# Side-chain changes in a nanobody directed at a DNA polymerase V subunit

A surface that mixes lysine-rich and acidic loops with nonpolar strand residues poses a chemical problem: a binder must cover the greasy parts without leaving charges stripped of water and unpaired. Here that surface belongs to the autoproteolytic subunit of translesion error-prone DNA polymerase V from Pontibacter, and the binder is a nanobody. All structures and binding outcomes below are computed, and none is measured.

Target sequence: MILETVMRNINGTVFGKAYFPDMQDATEFALFGDKVACGFPSPAADYIEETINLNRHLIRNPSSTYFIKASGESMQEASIRDTDLLIVDKSIKVKNGYPIVCWLNGGFTIKTYRKEKDKVYLEPANPSYQKIELTEGMDFTFWGVVSYSIHNCLPSLP

Starting nanobody: QVQLVESGGGSVQAGGSLRLSCAASGYTSIILAMGWFRQAPGKEREGVAALDLVNGDTYYADSVKGRFTVSLDNAKNTVYLQMNSLKPEDTALYYCAASLEQPDDPFDPDEYDYWGQGTQVTVSA

Predicted structure:
Amino acid sequence: MILETVMRNINGTVFGKAYFPDMQDATEFALFGDKVACGFPSPAADYIEETINLNRHLIRNPSSTYFIKASGESMQEASIRDTDLLIVDKSIKVKNGYPIVCWLNGGFTIKTYRKEKDKVYLEPANPSYQKIELTEGMDFTFWGVVSYSIHNCLPSLP
Amino acid sequence: QVQLVESGGGSVQAGGSLRLSCAASGYTSIILAMGWFRQAPGKEREGVAALDLVNGDTYYADSVKGRFTVSLDNAKNTVYLQMNSLKPEDTALYYCAASLEQPDDPFDPDEYDYWGQGTQVTVSA
């Protein structure tokens, strides 16, 4: 069962949809035993030696995990592209270099958390955008670490 | 951008109690964890208690577990260390520290970015 809900900021303002994992689904899918080369063609294995449950594989802590759609191009170099489905986990400890979902000055955004000595920056992963130093007066709240980005390679298909 | 000021230290007899305060000022919303450390003369600084401000988890050194409690007053930007059943071995200069990350080891001083000047706790036998 996939649950939809409305994401709210600290003040209760509605800003978008979030989806929560349905961990009751125990469906397993085939997983190749070996990796497939991305460069030159190589023979693929004729049989499957492993299975995978996607929820168990992708979701480390279901009670702290939610899904959102990415918008925009500021995180392109972190492999987060417009319309990607993001898996966001509030239980992952925030560290320098992690992509995060955060509230900043009235809006939700996705940036790289960058700590440099005694300063914190929110960095885009796109050279066309400028990083933001977090300074006194800015309304900043952490909303989770992006653990996965699921990219639809065929976005024109229904 | 962050300043930490400890208070509440003093002298007490063994078995007594003290409550230390660490008031944070400046841009405190970037603080993700707070830690209490202590250093006795001639010894290395050791972690005592810590609070992860993102998830609320608390951590205690084995030597103080069950006797010390760390807590937060968000309205005052103040972290407390309630110290009960004090022993002469608890005598030390107590420091408050703040981290701009969530520490993997909350008792590693190298994971903390801001430090107070310390408050002395003396426990007489």

Numbering is sequential along each chain, not by an antibody scheme. Every change is made in the binder, and each mutant is compared with the template, the best design so far.

## 1. Y27H/L100I

In CDR1, Tyr27 lies against target Leu134, Thr135 and Glu136 and hydrogen-bonds to the Thr135 and Met138 backbone. In CDR3, Leu100 contacts target Lys115, Asp118 and Val120, and its backbone bonds to Tyr113. Predicted affinity falls sharply. No reliable pose emerges, so the two effects cannot be separated.

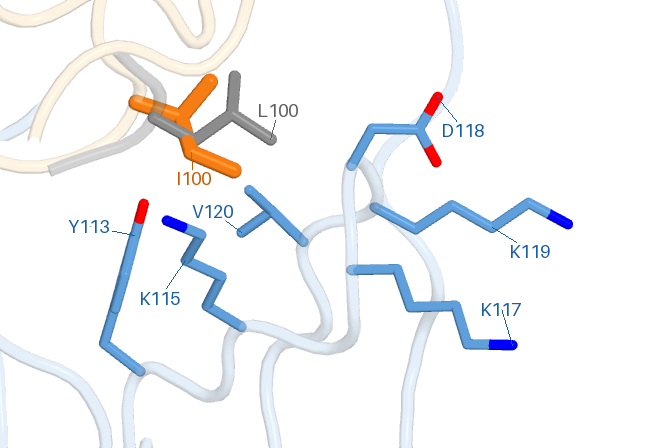
L100I is shown with the old side chain gray, the new one orange, and target residues including Tyr113, Lys115 and Val120 blue. These views use one predicted model apiece and draw its polar contacts as dashes; the text goes by what most predictions agree on, which may be fewer bonds.

## 2. G26Y/S29D/L32M/V54A

Gly26 grazes target Glu136, and Ser29 grazes Met138 and Phe140. Binder Leu32 and Val54 rest on target Val94 and Phe142, respectively. The combination is predicted to be severely damaging, and its placement is uncertain. Added charge and altered packing along this nonpolar stretch may both contribute.

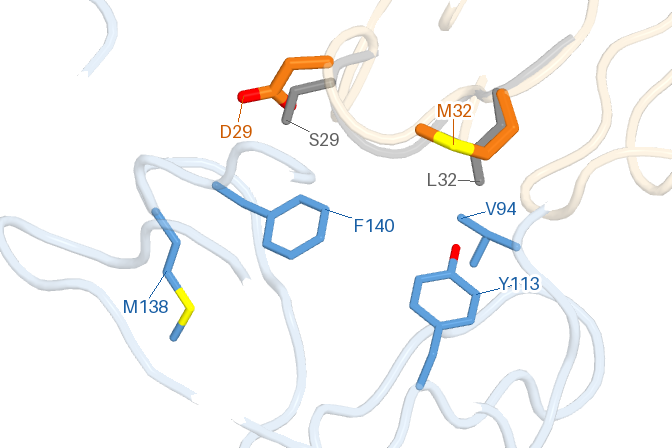
L32M and S29D are laid onto the template's pose beside target Val94, Tyr113, Met138 and Phe140.

## 3. Y27Q/I30Y

Tyr27 and Ile30, both in CDR1, share contact with target Leu134. The modelled interaction gets much weaker, with no dependable geometry. More polar side chains may cover that leucine poorly.

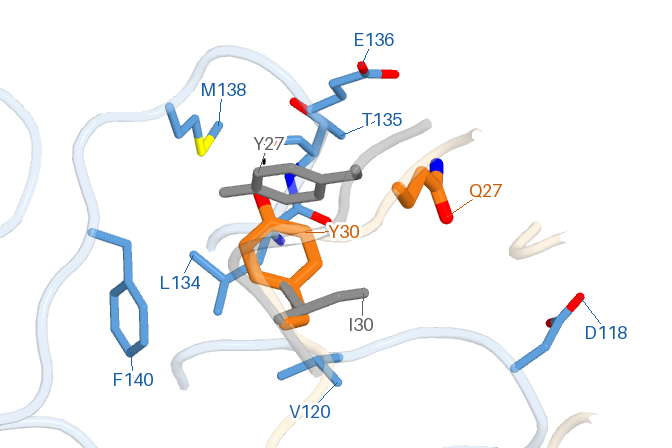
Y27Q and I30Y appear near target Val120, Leu134, Glu136 and Phe140.

## 4. S29K/D52I/E101L/E111K

Ser29 and Asp52 make only glancing contact, the latter with target Lys93. In CDR3, Glu101 and Glu111 form salt bridges with target Lys115 and Lys95, respectively. Predicted affinity falls steeply, and no convincing complex forms. Removing three acids while adding a lysine plausibly disfavors this lysine-rich site.

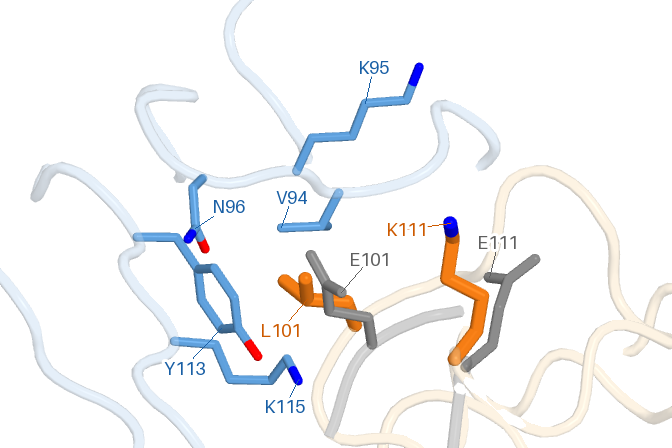
E101L and E111K are drawn with target Val94, Lys95 and Lys115.

## 5. E101V/D104N

Besides pairing with target Lys115, Glu101 hydrogen-bonds to the target's Asn96 backbone, while Asp104 pairs with target Lys95. These changes are predicted to be highly damaging. The pose is unresolved, but losing both salt bridges together is a possible cause.

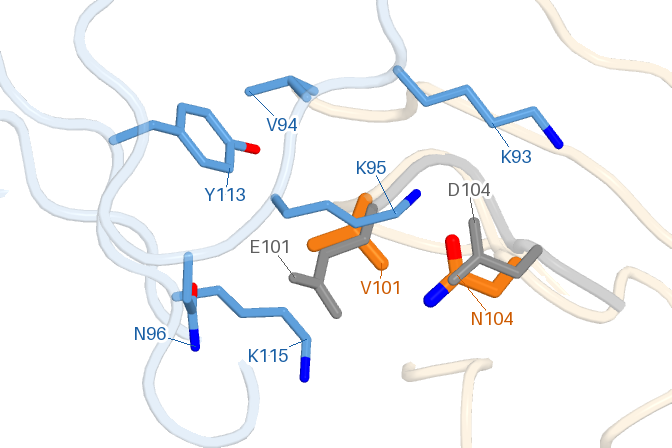
E101V and D104N sit beside target Lys93, Lys95, Asn96 and Lys115.

## 6. E101A/Q102Y

Glu101 pairs with target Lys115, and neighboring Gln102 leans on target Lys93 and hydrogen-bonds to Val94 and Lys95. The modelled interaction gets weaker.

Ala101 still touches target Lys115 and Tyr102 meets Lys93 and Val94, but their polar bonds disappear. So do the Glu111 salt bridge and Leu32's contact with target Val94, although Ser29 gains a bond to the target's Phe140 backbone. Lost backbone pairing at position 102 may explain the decline.

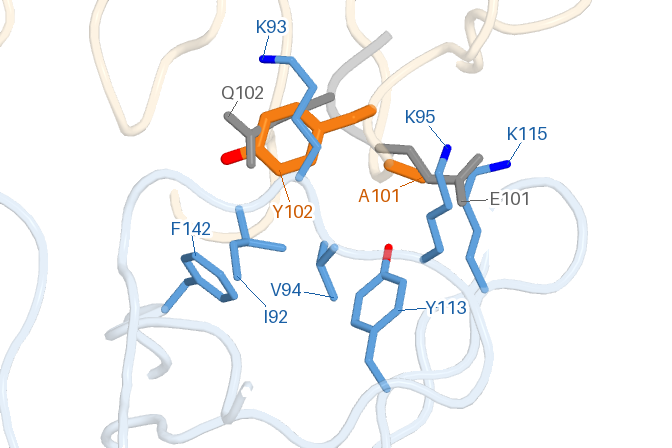
Q102Y and E101A are shown against target Lys93, Val94, Lys95 and Lys115.

## 7. D104V/D113L

The CDR3 acids Asp104 and Asp113 pair with target Lys95 and Lys115, respectively. A large fall in predicted affinity follows. No trustworthy pose remains, probably because nonpolar side chains cannot compensate these lysines.

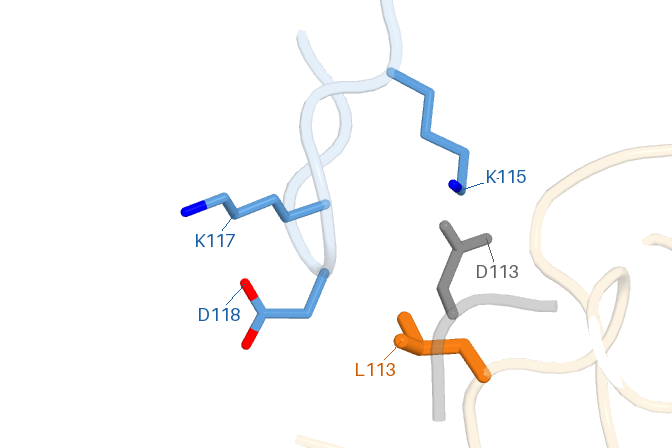
D113L appears with target Lys115, Lys117 and Asp118.

## 8. Y27T/I30L/L100F/E101T

Tyr27 and Ile30 cover target Leu134, while Leu100 and Glu101 meet target Lys115. The modelled interaction becomes far weaker. With both loops altered and no settled arrangement, the cause cannot be localized.

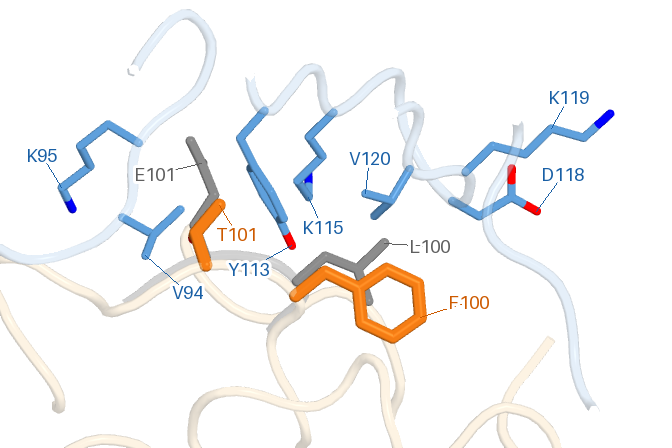
L100F and E101T are drawn among target Tyr113, Lys115, Asp118 and Val120.

## 9. E101L/Q102G

Glu101 bridges to target Lys115, and Gln102 bonds to target Val94 through both side chain and backbone. Predicted affinity rises, and this mutant becomes the template.

Leu101 nestles against target Val94, Tyr113 and Lys115, while Gly102 retains the backbone bonds to Val94 and Lys95. Binder Leu32 reaches target Phe142, Val54 reaches target Lys90, and Asp52 pairs with target Lys93, which loses its bond to binder Pro103.

Leucine probably suits the nonpolar groups here, including the lysine's hydrocarbon stem, and glycine may let the loop settle. Neither change is isolated, but mutant 4, which also carries E101L, shows that context matters.

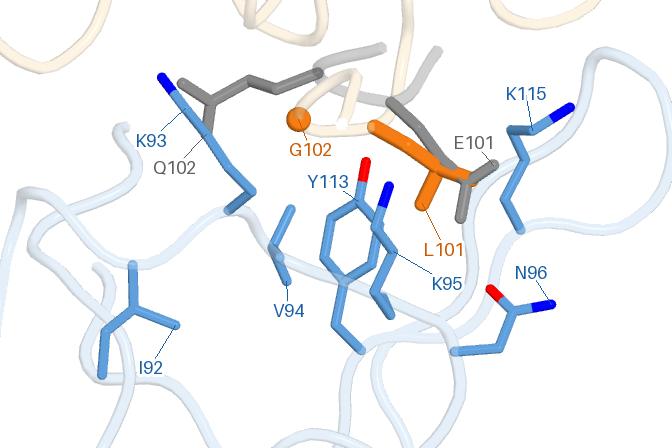
E101L and Q102G lie alongside target Val94, Lys95, Tyr113 and Lys115.

## 10. G26H/Y59I/L100I/G102E

Gly26 skims target Glu136, and Tyr59 in CDR2 hydrogen-bonds to target Lys93. Leu100 contacts target Val120, and Gly102 bonds to target Val94 and Lys95. The set is predicted to be strongly damaging, leaving no clear pose. Disturbed hydrogen bonding along the target's Lys93 loop is one possibility.

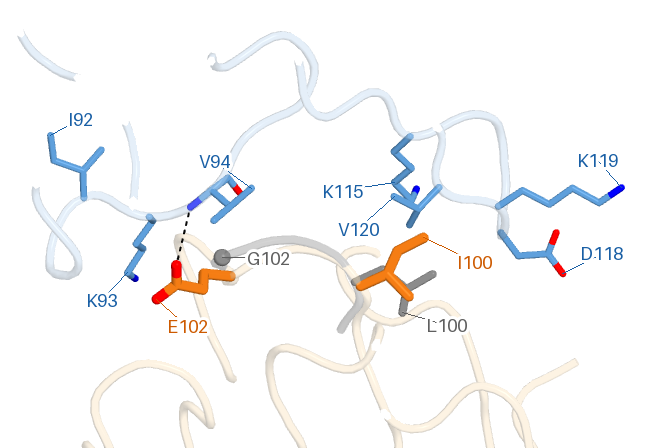
L100I and G102E are shown near target Lys93, Val94, Lys115 and Val120.

## 11. I30L/L101P

Ile30 touches target Leu134, and Leu101 covers target Val94, Tyr113 and Lys115. Predicted affinity falls greatly, and the binder cannot be placed reliably. Proline may distort the backbone beside Gly102, though I30L could also contribute.

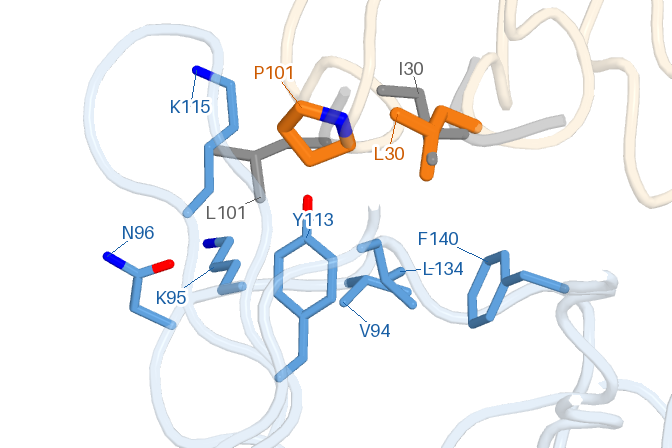
L101P and I30L appear with target Val94, Tyr113, Leu134 and Phe140.

## 12. Y27E/N55R

Tyr27 lies along target Leu134 to Glu136, while Asn55 in CDR2 brushes target Lys90 and Ser91. A much weaker modelled interaction results, without a defined pose. Each change could bring like charges together, Glu27 near target Glu136 and Arg55 near target Lys90.

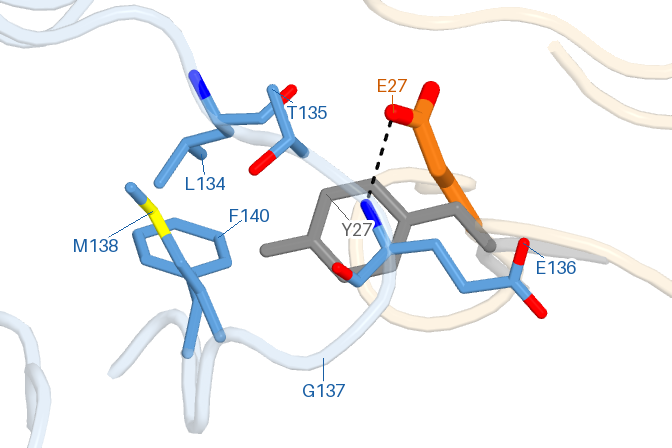
Y27E is drawn beside target Leu134, Thr135, Glu136 and Met138.

## 13. Y27L/L32F

Tyr27 both packs and hydrogen-bonds along the target's Thr135 loop, and Leu32 now contacts target Tyr113 and Phe142. The pair is predicted to be advantageous and is carried forward.

Leu27 keeps the packing without the hydrogen bonds, suggesting that they are dispensable. Phe32 spans target Val94, Tyr113 and Phe142, and Ile30 gains target Val120 and Phe140. Binder Tyr59 releases target Lys93, and Leu101 leaves target Val94. Fuller coverage of the aromatic patch probably outweighs these losses, though the credit cannot be divided.

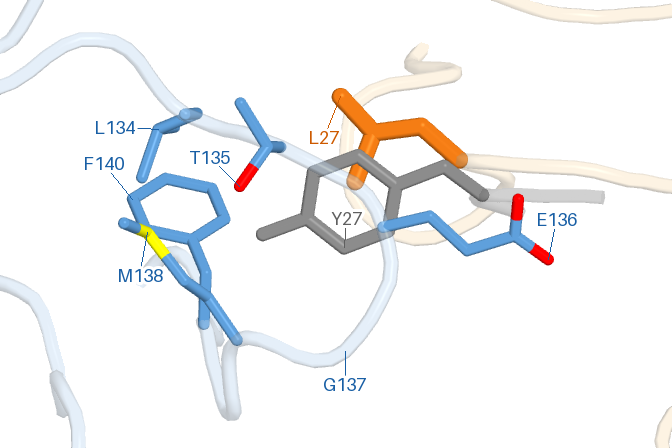
Y27L is shown against target Leu134, Thr135, Glu136 and Met138.

## 14. L53T/S99A/L100I/P106E

Leu53, Ser99 and Pro106 have no persistent target contact, whereas Leu100 meets target Tyr113, Lys115, Asp118 and Val120. The modelled interaction gets stronger, and all four changes enter the template.

Glu106 forms a salt bridge with target Lys93, Ile100 preserves leucine's contacts, and Thr53 and Ala99 remain unengaged. Ser29 bonds to the target's Phe140 backbone and Leu101 gains target Val94 and Asn96, while Ile30 and Asp113 lose packing against target Leu134 and Lys115, respectively. The new charge pair is a plausible but unisolated cause. Since isoleucine fits here, the losses in mutants 1 and 10 may stem from their other changes.

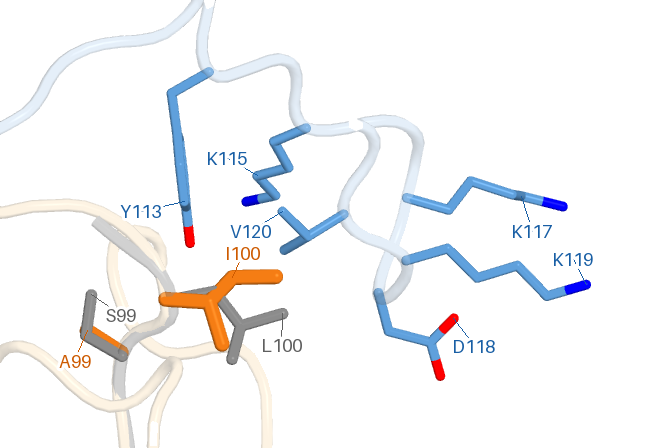
L100I and S99A sit near target Tyr113, Lys115, Asp118 and Val120.

## 15. S29I/F32W

Ser29 touches target Phe140 and bonds to its backbone, while Phe32 covers target Val94, Tyr113 and Phe142. Predicted affinity falls heavily, and no credible pose is found. Isoleucine lacks serine's hydroxyl, and tryptophan may be too bulky.

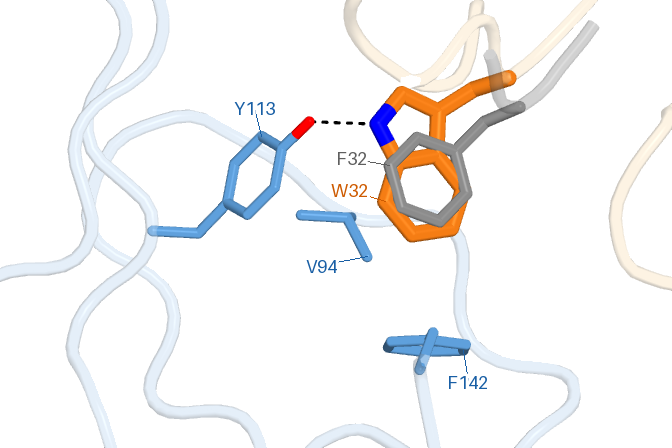
F32W appears among target Val94, Tyr113 and Phe142.

## 16. L27Y/F32L/I100L/D110E

Three changes restore starting residues, replacing Leu27 at target Leu134, Phe32 at the aromatic patch and Ile100 at target Val120. Asp110 has no lasting contact. The mutant is predicted to be damaging, so the template stands.

Tyr27 recovers its hydrogen bonds and Leu100 keeps the same partners, but Leu32 misses target Tyr113. Ile30 trades target Val120 for Leu134, Asp113 regains packing, and Ser29 and Leu101 lose some. Thinner nonpolar coverage may outweigh the restored bonds.

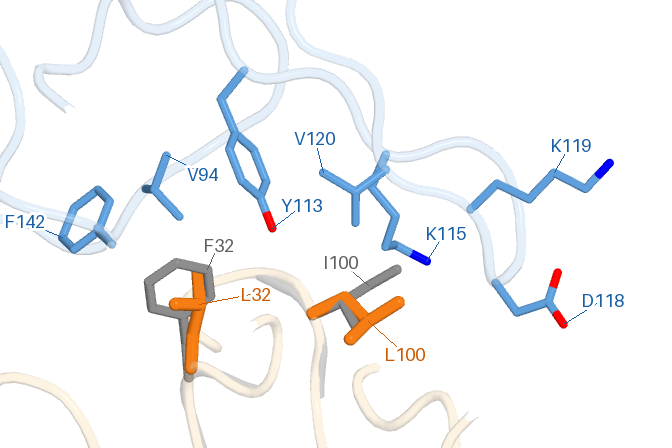
I100L and F32L are drawn with target Val94, Tyr113, Val120 and Phe142.

## The resulting design and the site's preferences

The best design is mutant 14, carrying Y27L/L32F/L53T/S99A/L100I/E101L/Q102G/P106E. Its predicted affinity is far above that of the start, although the modelled interface is only moderately certain.

Final sequence: QVQLVESGGGSVQAGGSLRLSCAASGLTSIIFAMGWFRQAPGKEREGVAALDTVNGDTYYADSVKGRFTVSLDNAKNTVYLQMNSLKPEDTALYYCAAAILGPDDEFDPDEYDYWGQGTQVTVSA

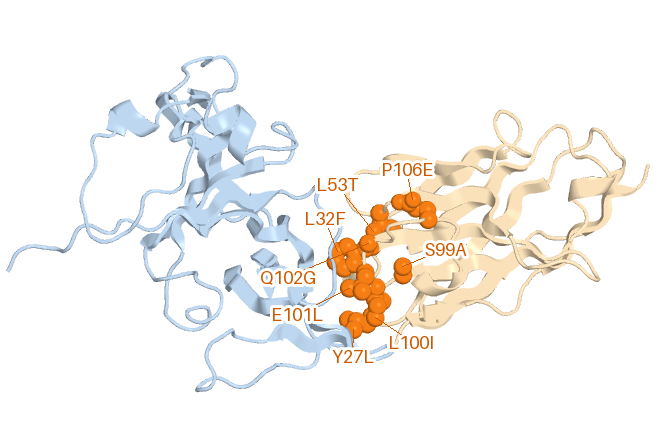
The whole final complex shows the target in pale blue and the binder in pale orange, with side chains that differ from the start as orange spheres.

The predictions favor hydrophobic packing supported by acids. Binder Leu27 covers the target's Leu134 loop, while Ile30, Phe32 and Val54 cover the patch formed by target Val94, Tyr113, Val120, Phe140 and Phe142. In CDR3, they favor aliphatic side chains at 100 and 101 beside target Lys115, and glycine at 102, whose backbone pairs with target Val94. Binder Asp104, Glu106 and Asp113 meet target Lys95, Lys93 and Lys115, respectively. The hydroxyl-bearing Ser29 and Tyr114 bond to the target backbone at Phe140 and Asp118.

The predictions disfavor removing several acids together, histidine or other polar replacements at 27, larger residues at 29, tryptophan at 32, proline at 101, and tyrosine or glutamate at 102. Each warning comes from combined changes, so it applies most securely to those combinations.